Shaping a minibinder against a DNA alkylation repair protein

Let us begin with a tryptophan. It sits in a helix of our target, a DNA alkylation repair protein, and offers a binder a broad aromatic ring to lean on. The rest of the site mixes nonpolar side chains with polar ones, several of them acidic.

Here is the target, which may be one domain of the full protein: MTYTQIIRELRSLANPRAVEGMARYGINPKNTLGVSIPTLRKIAKRVGKDHMLAQRLWRSGIHEARILAGFIDDPSAITETQMERWASDFDSWDVTDQVCSNLFDNS

And here is our starting design, a minibinder of 64 residues: RRRRAFAKIYDIAYRMLERGERRRERAERSADYGSGEFYRAIVALARQEASLERLLARLERRIR

Predicted starting complex, target first:
Amino acid sequence: MTYTQIIRELRSLANPRAVEGMARYGINPKNTLGVSIPTLRKIAKRVGKDHMLAQRLWRSGIHEARILAGFIDDPSAITETQMERWASDFDSWDVTDQVCSNLFDNS
Amino acid sequence: RRRRAFAKIYDIAYRMLERGERRRERAERSADYGSGEFYRAIVALARQEASLERLLARLERRIR
Repeated sequence: MTYTQIIRELRSLANPRAVEGMARYGINPKNTLGVSIPTLRKIAKRVGKDHMLAQRLWRSGIHEARILAGFIDDPSAITETQMERWASDFDSWDVTDQVCSNLFDNS
Repeated sequence: RRRRAFAKIYDIAYRMLERGERRRERAERSADYGSGEFYRAIVALARQEASLERLLARLERRIR
């Protein structure tokens, strides 16, 4: 899947009602679509591992694209500089936990 | 290995934990104490804190 296809699919799955609930639980609602983790895992399985695509998804600033980037990035390809850059962008506990668990801890 | 990156992530996660604890404490003092929605919110915040505490413990091992 291309970057544009992924972003289009994420936006098509937006759930504004879920976003309202996320803010109540301390998830930053800025640039958040409300797409569930199980749905993001299904997308990641179709995409596979792709380091360059993951970096592009991260730069989008979209909450769910950043979780997805953590699923599809290649742990053998990431650098300490990348880890520091992504960490500087962490503003929600769920992104932090998912990226660490699925990517950084495996590097 | 990569101790600098993990130390930075630890600081960020620790600040997230502190903010979550303050949010939960404020919720516990709310006028809606005792409702079903109130208890679900408190449980969700407590689970977030537990997840961050486990993350901090893992990160600490990568730093030291």

The structures and binding effects I describe may be plausible, but all are predicted and none is measured.

Our tryptophan is target W93, and at the start both binder helices meet it, the first with M16 and the second with Q48, S51 and L52. Nearer the binder's N terminus, F6 rests against target M83 and F104, while binder R4 forms salt bridges with target E80 and E84. A script makes replacements in the best binder so far, which I call the template, and we compare each variant with that template.

1. We start with L to K at position 45, and predicted affinity is far lower. This leucine in the second helix has no steady contact with the target, yet with lysine there the binder cannot be placed reliably. No lost contact explains that. Perhaps a charge disturbs the binder's own packing, or sits poorly near target R24.

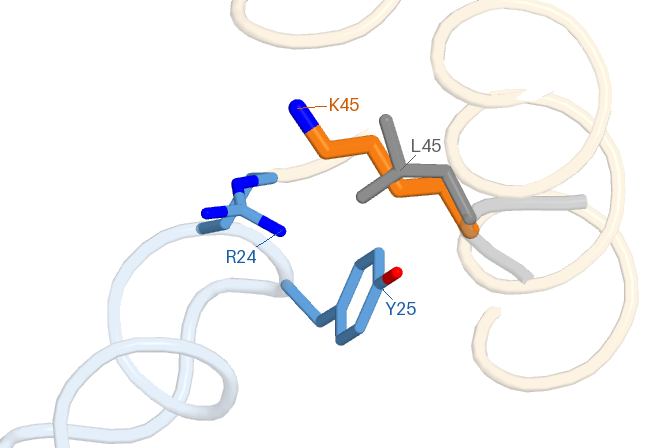
L to K at position 45, overlaid on the earlier pose, with the old side chain gray, the new one orange, and target R24 and Y25 blue. These views use one predicted model apiece and draw its polar contacts as dashes; the discussion ignores those that don't recur across predictions.

2. Next is M to Q at position 16, which ranks far better. In the first helix, the methionine lies against target F90, D91, S92 and W93. Glutamine keeps only the W93 contact from that set, but adds a hydrogen bond to target T96. The two side chains have similar reach, so the likely advantage is an amide tip that can pair with the threonine. The neighbors adjust too: binder I12 picks up target F90, binder I9 leaves target A87 and F90, and binder K8 gains a hydrogen bond to the backbone of target E84. This variant becomes the template.

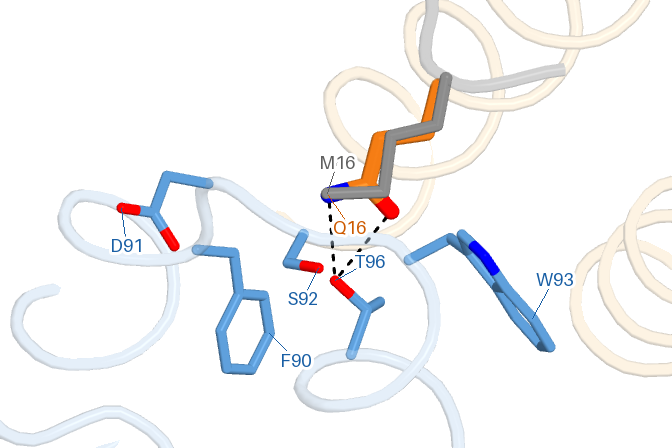
M to Q at position 16, with target F90, D91, S92, W93 and T96.

3. With L to F at position 45, predicted affinity is essentially unchanged. In the current template the leucine touches target Y25, whereas phenylalanine finds no lasting partner. Taken with the lysine result, this suggests that nonpolar character matters more here than that particular contact. We keep leucine.

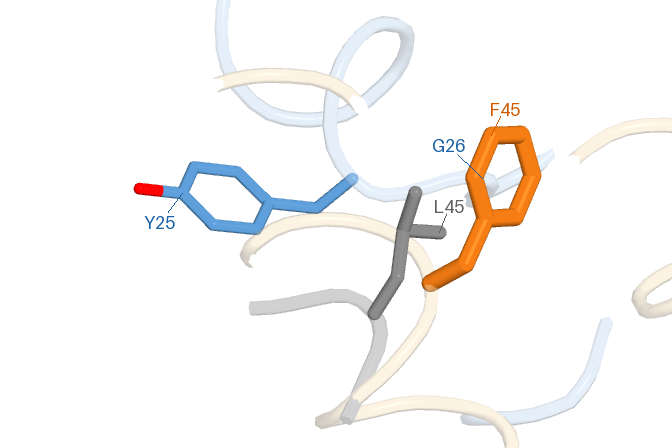
L to F at position 45, beside target Y25 and G26.

4. Now take R to Q at position 1 with A to R at position 5, a pair strongly disfavored by the calculation. Binder R1, in the opening loop, has no steady contact. Binder A5 fits against target E80 and M83, with its backbone hydrogen bonded to E80. The variant has no dependable pose. Arginine may be too large for the alanine's space, though we cannot separate the replacements.

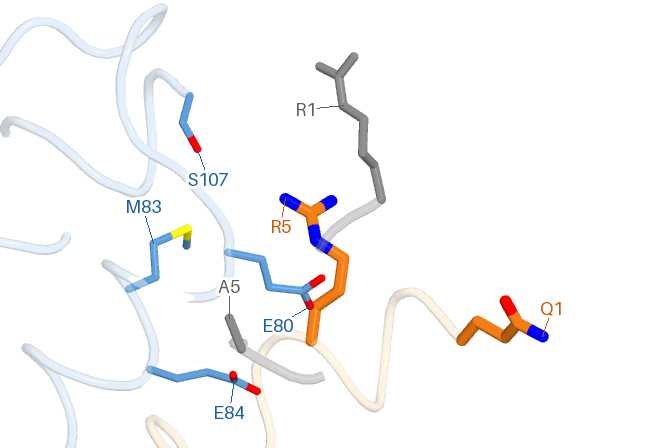
R to Q at position 1 and A to R at position 5, overlaid on the earlier pose, with target E80, M83, E84 and S107.

5. Combining R to M at position 4 with R to D at position 62 gives a variant that ranks far worse. In the template, R4 pairs with target E80 and E84, and binder R62 hydrogen bonds to the backbone of target D105. The new placement is uncertain, but removing positive charge at both ends, and adding an acid, plausibly suits these acidic patches poorly.

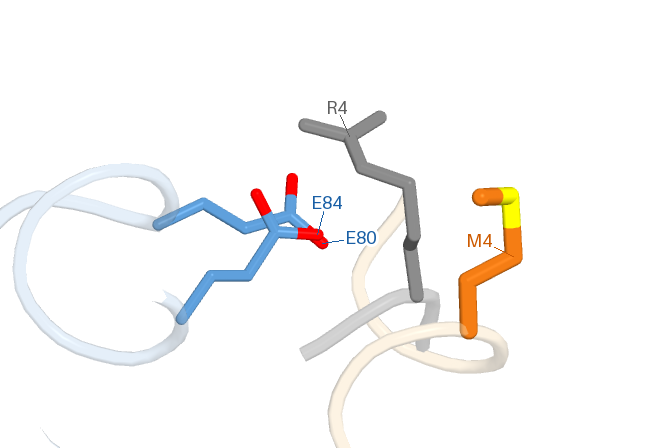
R to M at position 4, overlaid on the earlier pose, with target E80 and E84.

6. For I to L at position 9 with R to Q at position 23, predicted affinity is much lower. The isoleucine touches target F104, and leucine reaches target A87, F90 and C100 as well. Meanwhile, binder R23's contact with target G26 fades to a graze with glutamine, and binder R4 loses its backbone hydrogen bond and packing with target E80. Either replacement could be responsible. Notice that more contacts at one position need not improve the whole design.

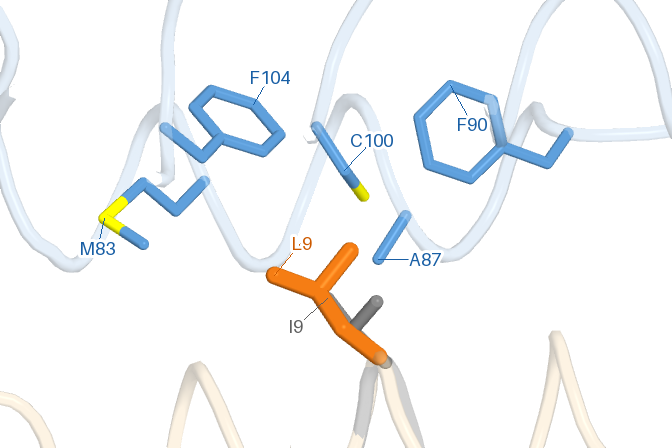
I to L at position 9, among target M83, A87, F90, C100 and F104.

7. We turn to Q to D at position 16 with R to H at position 58, which the calculation heavily disfavors. The template's Q16 engages target W93 and T96, while its R58 hydrogen bonds to target S101 and forms a salt bridge with target D105. No trustworthy pose emerges. Aspartate is shorter than glutamine and charged, and histidine is shorter than arginine and mostly neutral, so both sets of interactions may suffer.

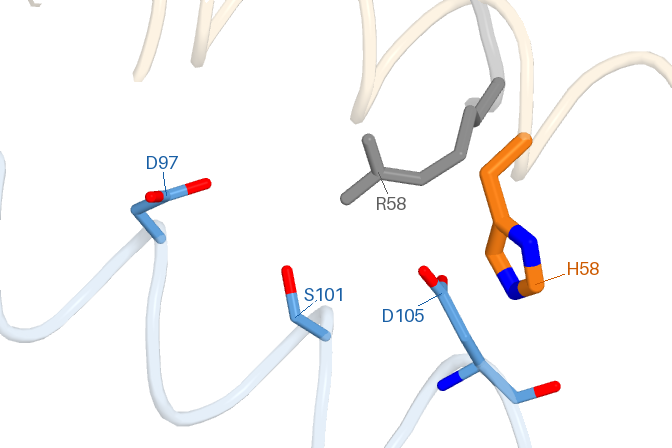
R to H at position 58, overlaid on the earlier pose, with target D97, S101 and D105.

8. F to P at position 6, together with R to M at position 58, ranks far worse. Binder F6 normally covers target M83 and F104. Proline removes that aromatic ring and can distort a helix, while methionine cannot form the salt bridge to target D105. Either could explain why this variant lacks a reliable placement.

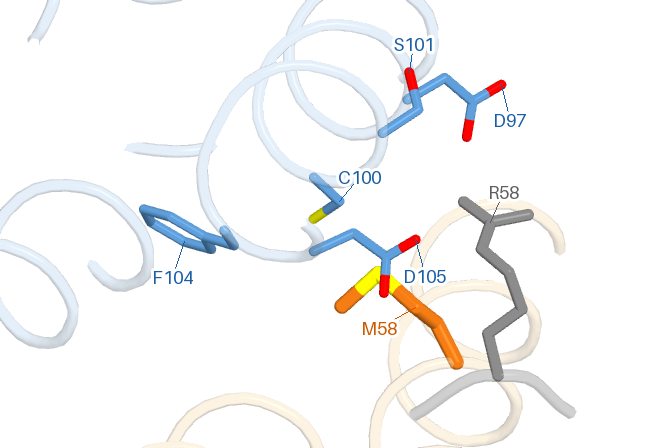
R to M at position 58, with target D97, C100, S101, F104 and D105.

9. Consider R to K at position 4 with Q to L at position 48: predicted affinity is far lower. Lysine keeps the charge but only brushes target E84, where arginine bridges to both E80 and E84. Leucine still lies against target W93, but gives up the glutamine's hydrogen bond to it. Both polar losses may contribute, and we see that conserving a charge need not conserve its salt bridges.

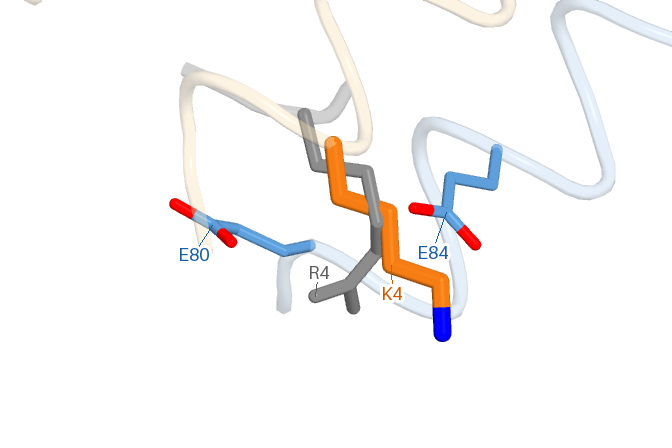
R to K at position 4, with target E80 and E84.

10. The variant with R to Y at position 4 and R to I at position 23 is strongly disfavored by the calculation. It removes the arginine that pairs with target E80 and E84, along with the one resting on target G26. Lost charge pairing is a reasonable guess, but there is no credible pose to check it against.

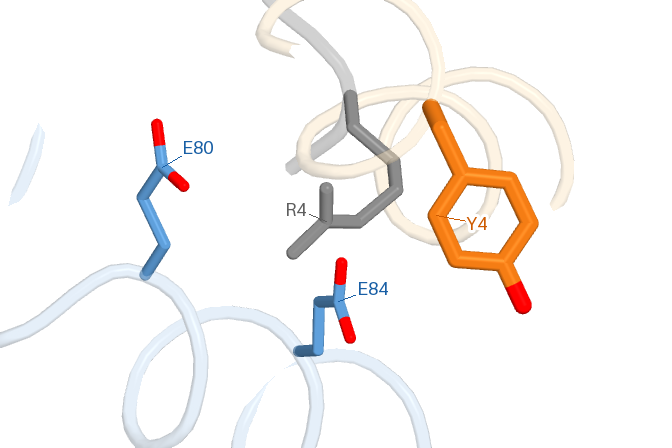
R to Y at position 4, near target E80 and E84.

11. When I to F at position 9 joins S to M at position 51, the design ranks far worse. In the template, I9 meets target F104, and binder S51 lightly touches target W93 and D97. Each helix now carries a larger side chain, so crowding is possible, although the binder's position is too uncertain to show it.

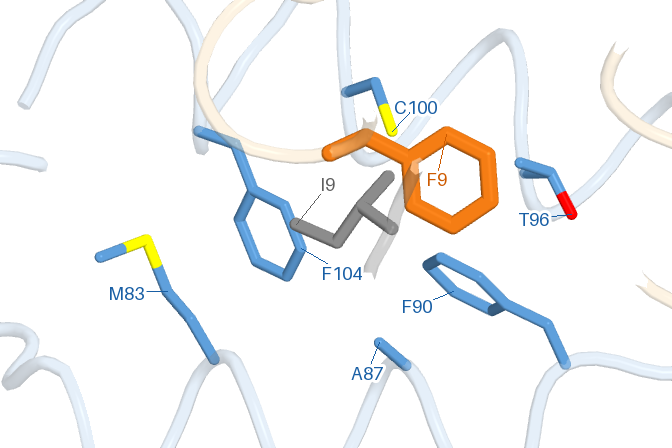
I to F at position 9, with target M83, A87, F90, T96, C100 and F104.

12. Here we have K to R at position 8 and I to F at position 12, and predicted affinity is much lower. The lysine hydrogen bonds to target S88 and the backbone of target E84, and the isoleucine nestles against target A87 and F90. The variant gives no convincing pose. Added bulk on this face of the first helix may keep it from seating.

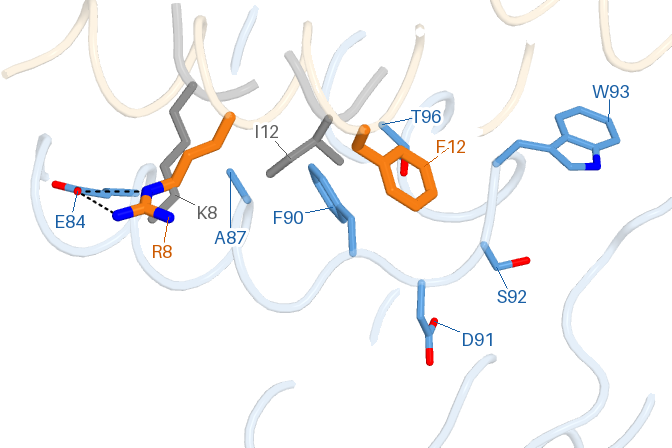
K to R at position 8 and I to F at position 12, with target residues including E84, A87, F90 and W93.

13. On its own, S to T at position 51 ranks far worse. Threonine settles against target D97, which serine only grazes, but distant binder R4 loses its salt bridge and packing with target E84. A side chain that branches right beside the backbone is less comfortable in a helix, and it might shift the binder. The local contacts alone do not explain so large an effect.

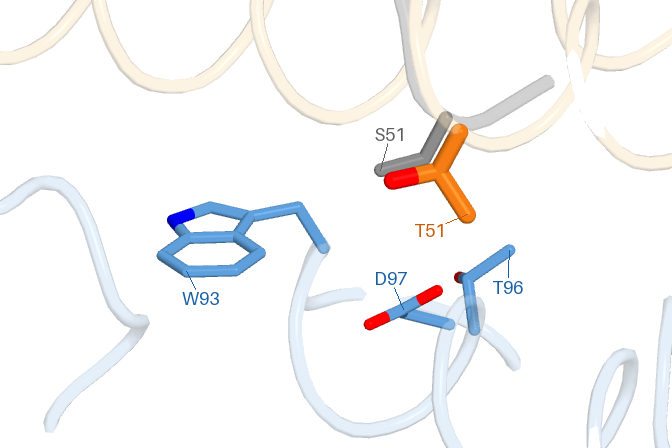
S to T at position 51, with the old binder overlaid on the new pose, beside target W93, T96 and D97.

14. L to I at position 55 is disfavored by the calculation. Both side chains touch target C100 from the second helix. Isoleucine adds target D97, to which binder S51 now hydrogen bonds, but binder R4 loses its salt bridge to target E80 and its packing against both glutamates. Moving the branch may again buy a local contact at a distant cost.

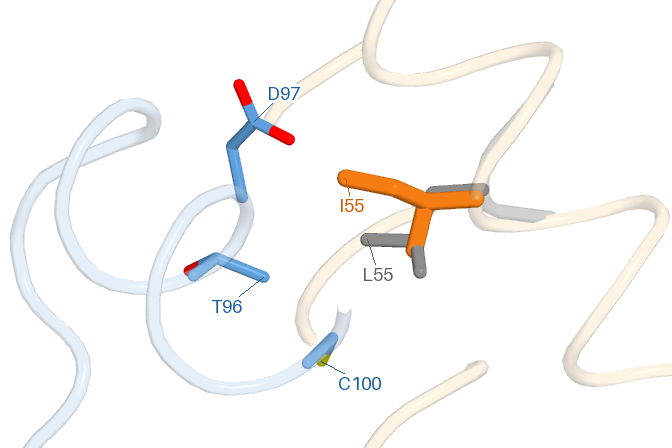
L to I at position 55, with target T96, D97 and C100.

15. With K to L at position 8 and S to R at position 51, predicted affinity is higher. Leucine gives up the lysine's hydrogen bonds and lies against target E84 and A87. Arginine makes a salt bridge to target D97, supplying a positive charge that neither serine nor threonine offers. Elsewhere, binder I9 regains target A87, and binder F6 loses target F104. The nonpolar packing and the charge pair may both help, and we carry both replacements into the new template.

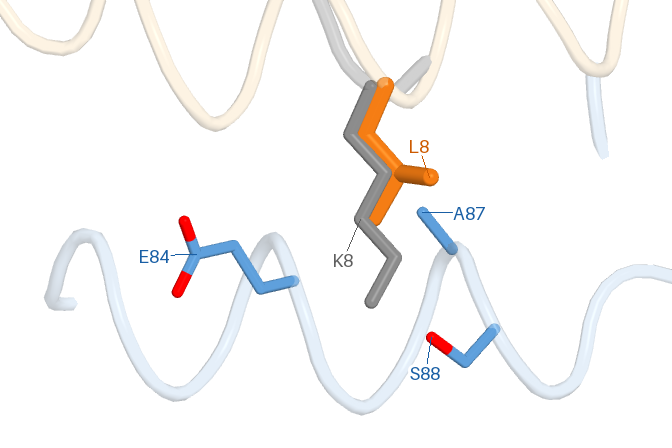
K to L at position 8, with target E84, A87 and S88.

16. From there, L to R at position 8 with R to H at position 51 ranks worse. Arginine at position 8 touches target E84 but loses target A87. Histidine leans on target W93 and makes no salt bridge to target D97. This fits our reading of the previous variant, though it still does not tell us which position matters more.

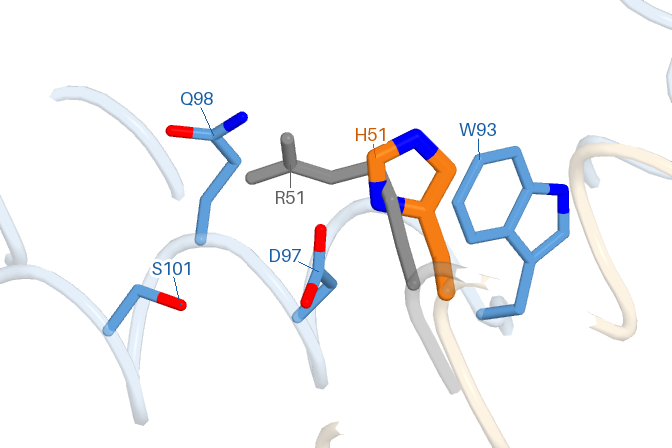
R to H at position 51, with target W93, D97, Q98 and S101.

17. R to S at position 1 with R to H at position 2 is favored by the calculation. Position 1 has no steady contact either way. Histidine keeps the loop against target E80 and M83, but drops the arginine's hydrogen bonds to target S107 and the backbone of target I78. Binder F6 recovers target F104, which might help, though the contacts give no clear explanation. Both replacements are kept.

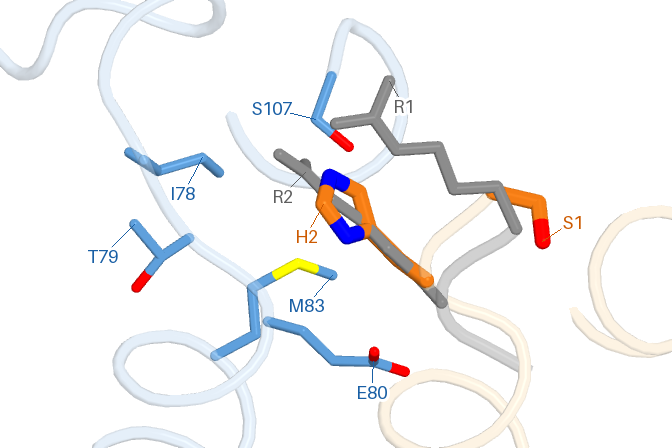
R to S at position 1 and R to H at position 2, with target I78, T79, E80, M83 and S107.

That variant is our best overall. It carries S1, H2, L8, Q16 and R51, ranks far better than the starting design, and has a confidently predicted interface.

Here is its sequence: SHRRAFALIYDIAYRQLERGERRRERAERSADYGSGEFYRAIVALARQEARLERLLARLERRIR

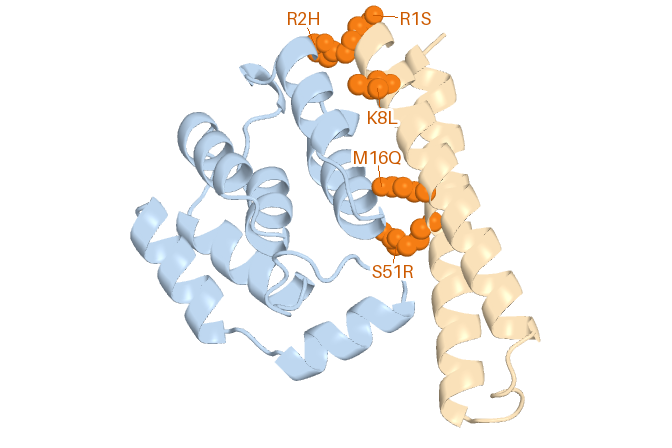
The whole final complex, with the target pale blue, the binder pale orange, and side chains that differ from the start as orange spheres.

So what does this target want from a binder? Around target W93, the predictions favor packing from binder Q48 and L52, and above all glutamine at position 16, which also hydrogen bonds to target T96. That is the only gain we can assign to a single replacement. They favor arginines facing the acids: binder R4 against target E80 and E84, binder R51 against target D97, and binder R58 against target D105, although that evidence comes from paired replacements. The first two positions do not appear to need arginine.

For the nonpolar contacts, the favored design has a small A5, an aromatic F6, and aliphatic L8, I9 and I12 along the patch formed by target M83, A87, F90 and F104. It keeps leucine at position 55 against target C100, and accepts leucine or phenylalanine at position 45. The predictions argue against lysine at position 45, and against branching beside the backbone at positions 51 and 55. More tentatively, they disfavor extra bulk at positions 5, 9 and 12, proline at position 6, and giving up the arginines that form salt bridges with the target.